Target, a helix-turn-helix transcriptional regulator from Lactobacillaceae: MGISEKIKQCRKQKNLTQKDLADELHLSRKTISGWENGRGYPDIKSITQLSDIFGISVDDLLRDDNLLEHYADQDKRSLLANKIAQLHII

Starting nanobody, numbered sequentially along the chain: QVKLEESGGGLVQAGGSLRLSCAASGSTSSIFAMGWFRQAPGKEREFVADILWRDDTTYYADSVKGRFTIYRDNYKNTVYLQMNSLKPEDTAVYYCNAFLTPDAQRYWGQGTQVTVSS

Backbone model:
Amino acid sequence: MGISEKIKQCRKQKNLTQKDLADELHLSRKTISGWENGRGYPDIKSITQLSDIFGISVDDLLRDDNLLEHYADQDKRSLLANKIAQLHII
Amino acid sequence: QVKLEESGGGLVQAGGSLRLSCAASGSTSSIFAMGWFRQAPGKEREFVADILWRDDTTYYADSVKGRFTIYRDNYKNTVYLQMNSLKPEDTAVYYCNAFLTPDAQRYWGQGTQVTVSS
């Protein structure tokens, strides 16, 4: 999972609109939409602010992995995405 | 969670000045930023200015740069917005705002009316 999908996924999980996130980063909503659709890449300052806002490490934000599966492993009491087949039973 | 108490709004003639205050209480250690948004009748709420808690970096909307100054009292969890050279287009309800992390929760004051007469 690339950074575009991670930003979108984390934003939605925090119940933030693109405008909400843009306001907190002092950027345009178009910039956020661009990041989420693979048009542009956050600068280093934005990456550190995204880390603070989403409550995840810069490393987790940048690496190419599945955040949804990663979060499911960390929260054993959560039933969110894991209610189907054995993949979603956790 | 935080409670925001704001003051300082009112009626002022164009070219005049006002200072808004916002005091935060409660779980203030989680504050990422505090600042001000405003909403004029029939318009969407817009960002005015804020200050980041980590390093006191300030940001301003283009429409207020050079006229408004945001600053804080580090010991009182209070943010101030000094508004100079006020214009009729600055007329709006001004809302104090705090953004807390990592829960990504936004808190609002009740709003204070600023009216700039020509």

The target site comprises helical residues Lys14, Glu24, Leu25, Lys45, Thr48, Gln49, Asp52 and Ile53, plus loop residues Leu16 and His26. The nanobody meets it with all three binding loops (CDRs) and some framework. Every structure and outcome here is a model's prediction, untested by experiment.

Each candidate is compared with the template, the best design so far. Replacements are always in the binder.

## Candidate 1: T57D

Thr57 in CDR2 has no steady target contact. T57D makes predicted binding much stronger. Asp57 forms a salt bridge with target Lys45, and this charge pairing probably outweighs the contacts lost with target Asp20, Asp23 and His26. T57D enters the template.

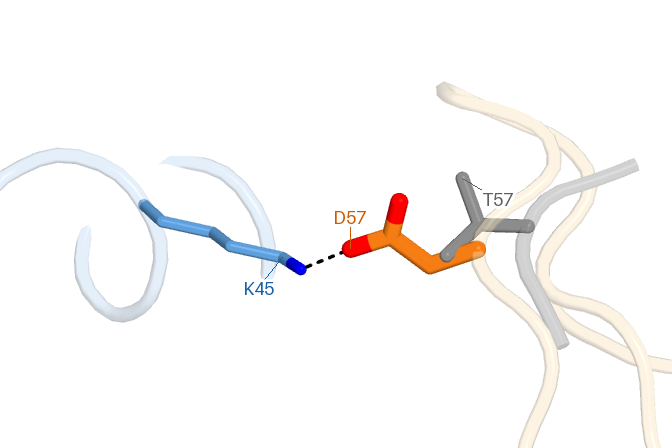
T57D beside target Lys45, with the old side chain gray, the new one orange and target residues blue. These views use one predicted model apiece and draw its polar contacts as dashes; the description keeps to bonds found in a majority of the models.

## Candidate 2: R54S

Arg54 in CDR2 forms a salt bridge with target Asp52. With R54S applied, binding is predicted to be greatly reduced. Ser54 makes no steady contact, and binder Phe99 loses target Leu16. Short and uncharged, serine presumably cannot stand in for arginine's long, positive side chain.

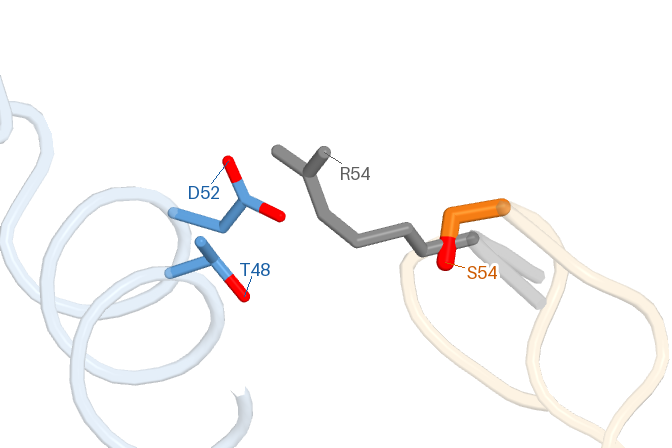
R54S with target Thr48 and Asp52.

## Candidate 3: D103Y

Asp103 in CDR3 has no steady target contact. For D103Y, the modelled result is a large loss relative to the template. Tyr103 only grazes target Lys14, while packing against target Asp23 and His26 returns elsewhere. These contacts do not explain the loss.

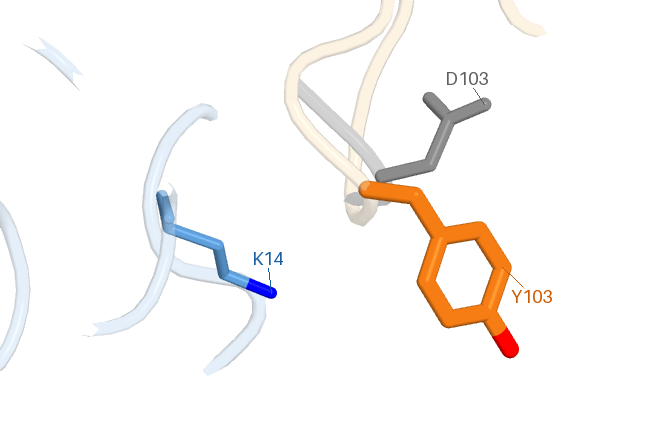
D103Y with target Lys14.

## Candidate 4: A33F

Ala33 in CDR1 lightly brushes target Glu24. The computed verdict on A33F is strongly detrimental. The model cannot place this binder reliably, so its contacts are unknown. A bulky ring may not fit where a methyl group already reaches the target.

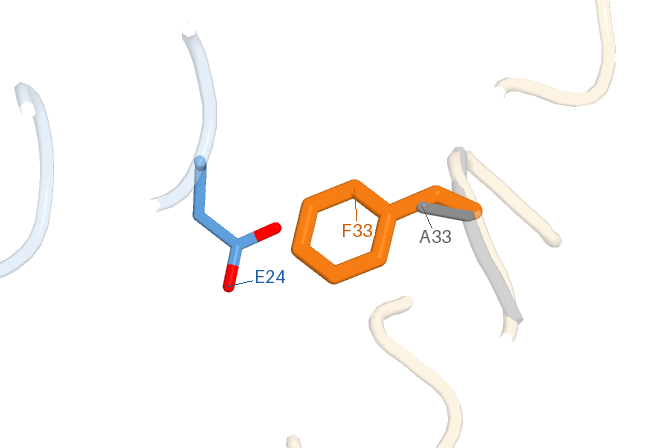
A33F laid onto the template's pose, with target Glu24.

## Candidate 5: F32M/P102S

Phe32 in CDR1 lies against target Glu24, Gln49, Asp52 and Ile53, while the backbone of Pro102 in CDR3 hydrogen-bonds to target Lys14. All told, F32M/P102S is predicted to bind much more weakly.

The pose shifts. Met32 keeps only target Gln49 and Ile53, Ser102 makes no steady contact, and binder Phe99 and Thr101 each lose a hydrophobic partner. A flexible methionine may cover this patch less well than a ring, but this candidate cannot separate the two replacements.

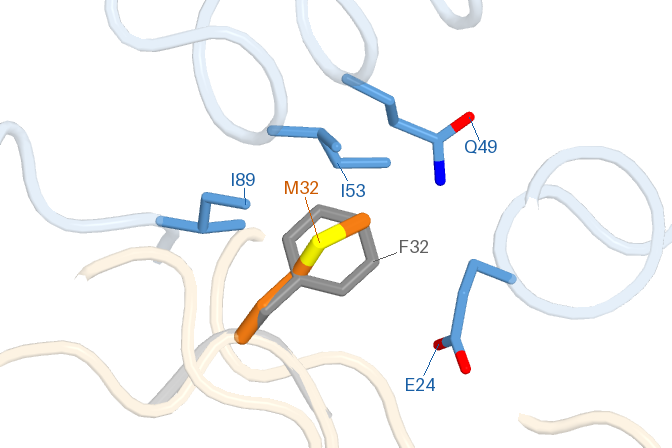
F32M with target Glu24, Gln49, Ile53 and Ile89, the old binder laid onto the new pose.

## Candidate 6: A104L

Ala104 in CDR3 nestles against target Lys14 and Leu16. With A104L, predicted association is heavily disfavored relative to the template. No reliable pose emerges. The alanine probably fills the available space, leaving too little for a branched leucine.

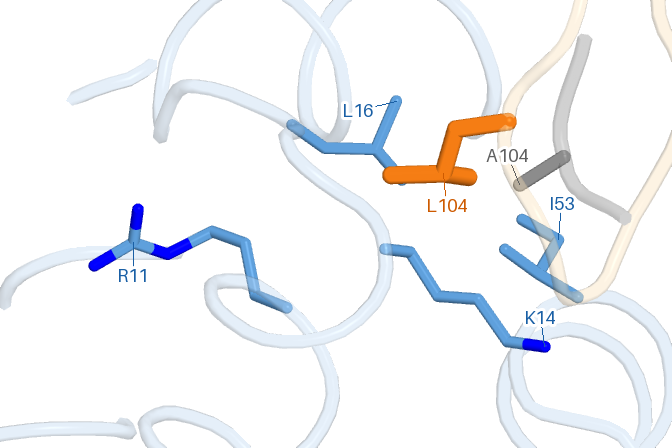
A104L laid onto the template's pose, with target Arg11, Lys14, Leu16 and Ile53.

## Candidate 7: F99A/T101N

In CDR3, Phe99 contacts target Leu16, Glu24 and Ile53, and Thr101 contacts target Asp52 and Ile53. F99A/T101N makes modelled binding far weaker, and the binder's position becomes uncertain. Both replacements remove nonpolar surface next to target Ile53, a plausible cause, though their shares are unknown.

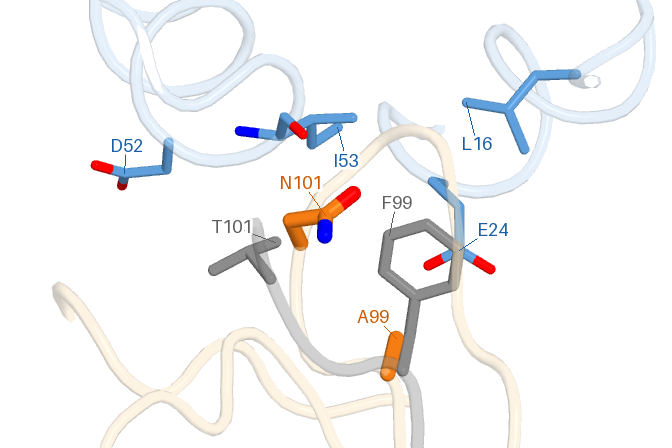
F99A/T101N laid onto the template's pose, with target Leu16, Glu24, Asp52 and Ile53.

## Candidate 8: Q105K

Gln105 in CDR3 has no steady target contact. With Q105K applied, binding is predicted to be enhanced. Lys105 makes no steady contact either, so direct interactions do not explain the gain. Longer-range attraction to acidic target residues is one possibility. Q105K joins T57D in the template.

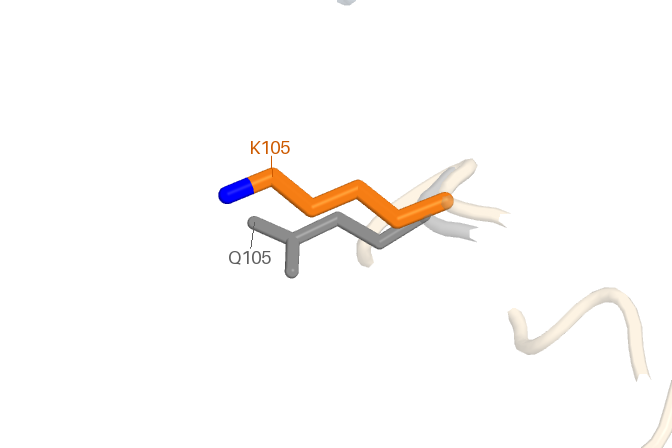
Q105K, with no target residue close enough to draw.

## Candidate 9: F32L/R54S

Binder Phe32 covers target Glu24, Gln49, Asp52 and Ile53, and binder Arg54 pairs with that same Asp52. For F32L/R54S, the computed result is a large loss, with no dependable pose. R54S was already costly alone, so the leucine's own effect cannot be read from this pair.

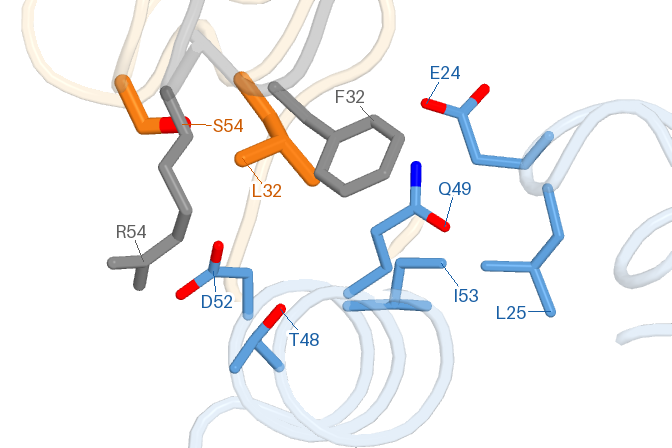
F32L/R54S with target Glu24, Leu25, Thr48, Gln49, Asp52 and Ile53.

## Candidate 10: D103P

Binder Asp103 still makes no steady target contact. The predicted verdict on D103P is strongly detrimental. Pro103 makes none either, but its neighbor Pro102 loses the hydrogen bond to target Lys14. Target Glu24 loses binder Phe32 and now lies near the like-charged binder Asp50.

A new hydrogen bond from binder Thr101 to the backbone of target Ile53 apparently does not compensate. Since tyrosine also fares badly here, aspartate may help set the loop's shape.

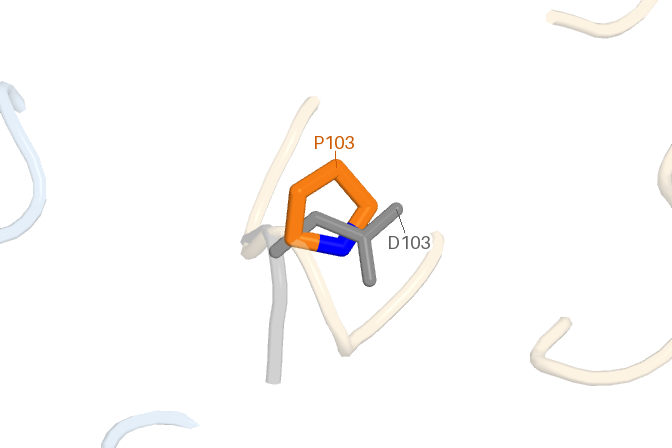
D103P, with no target residue close enough to draw.

## Candidate 11: D57G/T101V

Binder Asp57 pairs with target Lys45, and binder Thr101 rests on target Asp52 and Ile53. All told, D57G/T101V is expected to bind more weakly. Val101, similar in shape to threonine, keeps both contacts, whereas Gly57 has no steady partner. The missing salt bridge is the likelier cause, although neither replacement is tried alone.

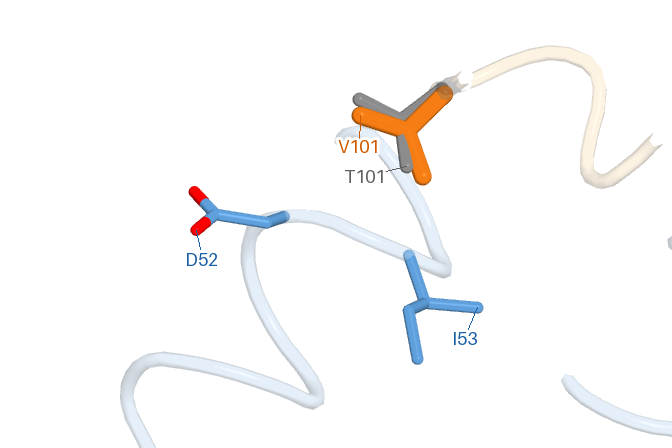
T101V with target Asp52 and Ile53.

## Candidate 12: F32N/F99N

Binder Phe32 and Phe99 both contact target Glu24 and Ile53, with Phe32 also reaching target Gln49 and Asp52. With F32N/F99N, modelled association is strongly disfavored, and no trustworthy pose is found. Swapping both rings for small polar amides probably dismantles the hydrophobic center of the interface.

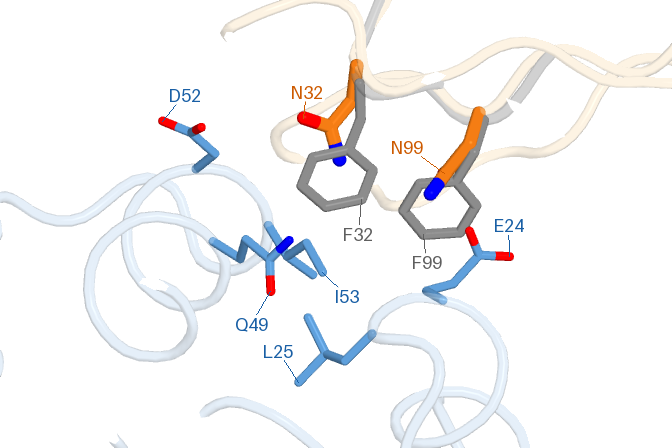
F32N/F99N laid onto the template's pose, with target Glu24, Leu25, Gln49, Asp52 and Ile53.

## Candidate 13: L52M/P102S

Leu52 in CDR2 only skims target Gln49, and the backbone of binder Pro102 hydrogen-bonds to target Lys14. L52M/P102S makes predicted binding stronger. Met52 settles against target His26, while Ser102 makes no steady contact.

Methionine's longer, flexible chain may suit the histidine ring, but the credit belongs to the pair, and both enter the template. Serine is evidently tolerable here, which casts suspicion on F32M in candidate 5.

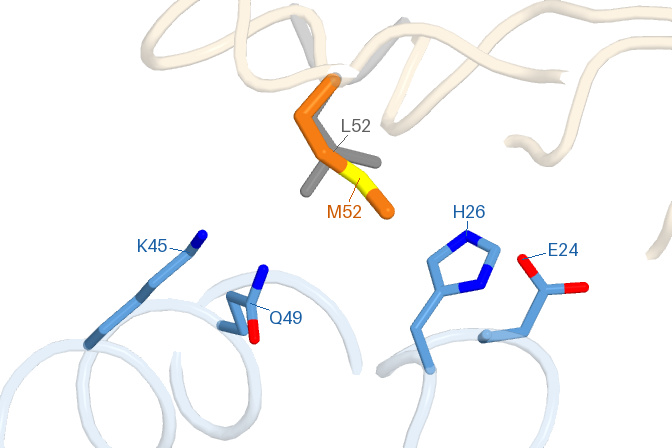
L52M with target Glu24, His26, Lys45 and Gln49.

## Candidate 14: F32G

Binder Phe32 still spans target Glu24, Gln49, Asp52 and Ile53. With F32G applied, binding is predicted to fall sharply. Gly32 makes no steady contact, binder Phe99 loses target Leu16, and binder Thr101 loses target Ile53. Binder Asp50 also ends up near target Glu24. The ring seems to support its neighbors' packing as well as its own.

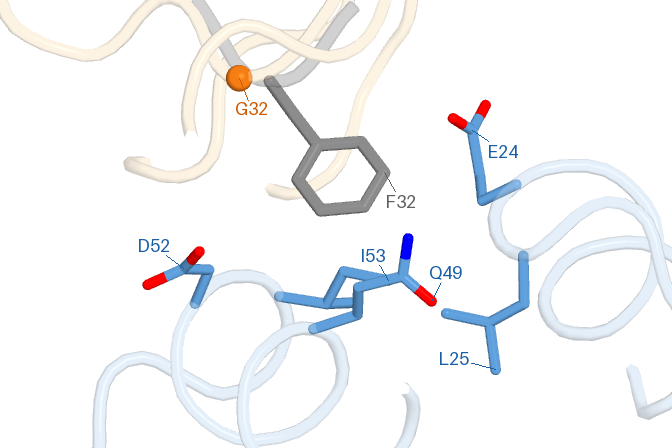
F32G with target Glu24, Leu25, Gln49, Asp52 and Ile53.

## Candidate 15: F32I

The starting point is again binder Phe32 on target Glu24, Gln49, Asp52 and Ile53. For F32I, the modelled result is a large loss. Ile32 retains only target Asp52 and Ile53.

Hydrogen bonds to target Gln49 and Lys14 appear elsewhere, but binder Asp55 loses its salt bridge with target Lys45, and binder Phe99 and Thr101 lose some packing. Hydrophobicity alone seems insufficient without the ring's breadth.

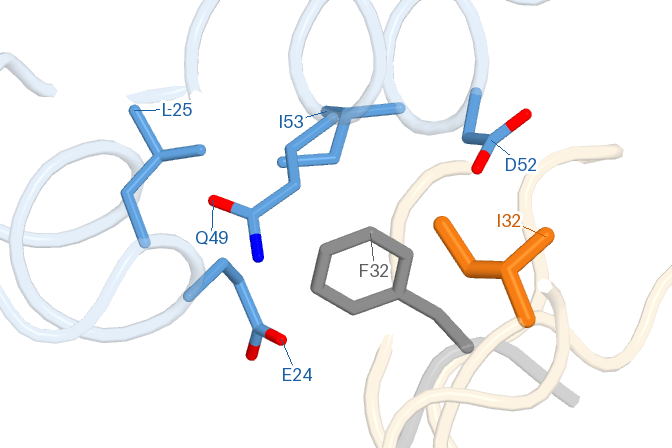
F32I with target Glu24, Leu25, Gln49, Asp52 and Ile53.

## Candidate 16: F32H

Histidine takes the place of binder Phe32, which touches those same four target residues. The computed verdict on F32H is strongly detrimental. His32 contacts only target Gln49 and Ile53. Although aromatic, it is smaller and more polar, and probably covers the patch less completely.

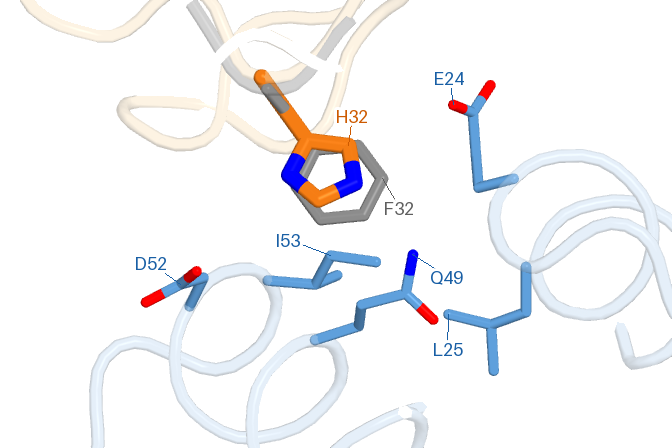
F32H with target Glu24, Leu25, Gln49, Asp52 and Ile53.

## Candidate 17: F99W

Binder Phe99 sits against target Leu16, Glu24 and Ile53. All told, F99W is predicted to bind more weakly. Trp99 keeps all three contacts and adds a hydrogen bond to target Glu24, so the contacts do not explain the decline. The larger ring may fit less comfortably.

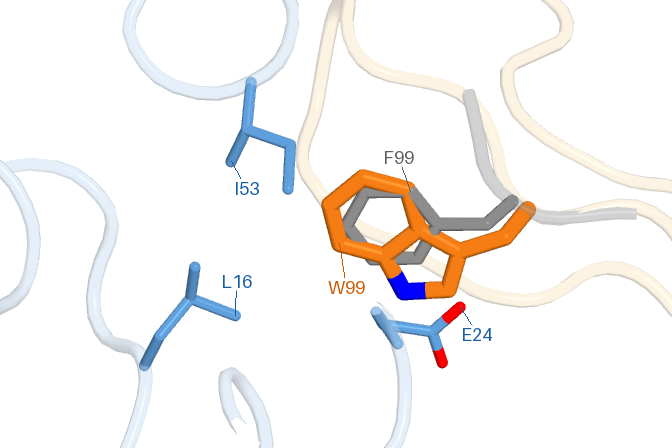
F99W with target Leu16, Glu24 and Ile53.

## What the target wants

The best design is candidate 13, carrying L52M/T57D/P102S/Q105K. Its modelled interface is confident, and it is predicted to bind far more strongly than the starting nanobody.

Final sequence: QVKLEESGGGLVQAGGSLRLSCAASGSTSSIFAMGWFRQAPGKEREFVADIMWRDDDTYYADSVKGRFTIYRDNYKNTVYLQMNSLKPEDTAVYYCNAFLTSDAKRYWGQGTQVTVSS

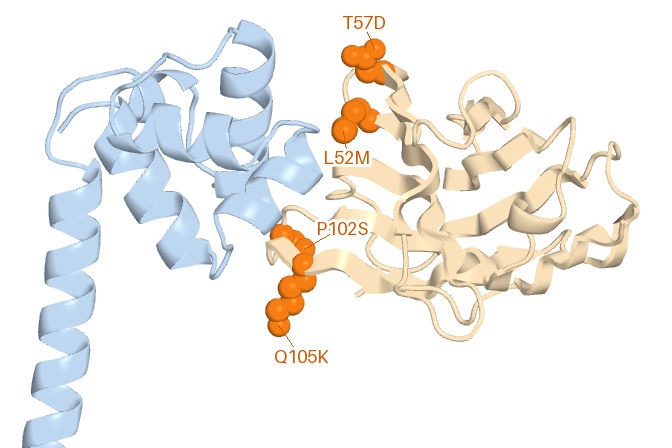
The final complex, target pale blue and binder pale orange, with side chains that differ from the start as orange spheres.

The predictions favor a nonpolar center around target Leu16 and Ile53, covered by phenylalanines at binder positions 32 and 99 and a compact residue such as Thr101. Position 32 appears to need a broad, flat, hydrophobic ring, while at 99 phenylalanine does better than the larger tryptophan.

Around this center, they favor complementary charges: binder Asp55 and Asp57 for target Lys45, binder Arg54 for target Asp52, and binder Arg106 for target Glu24. Target His26 is held by binder Phe47, Asp50, Met52 and Tyr59, with Met52 supported only in combination with Ser102. Binder Lys105 is also favored, despite lacking a steady contact.

The predictions argue against enlarging binder Ala33 or Ala104, shrinking the two phenylalanines, removing the salt bridges, or putting tyrosine or proline in place of binder Asp103.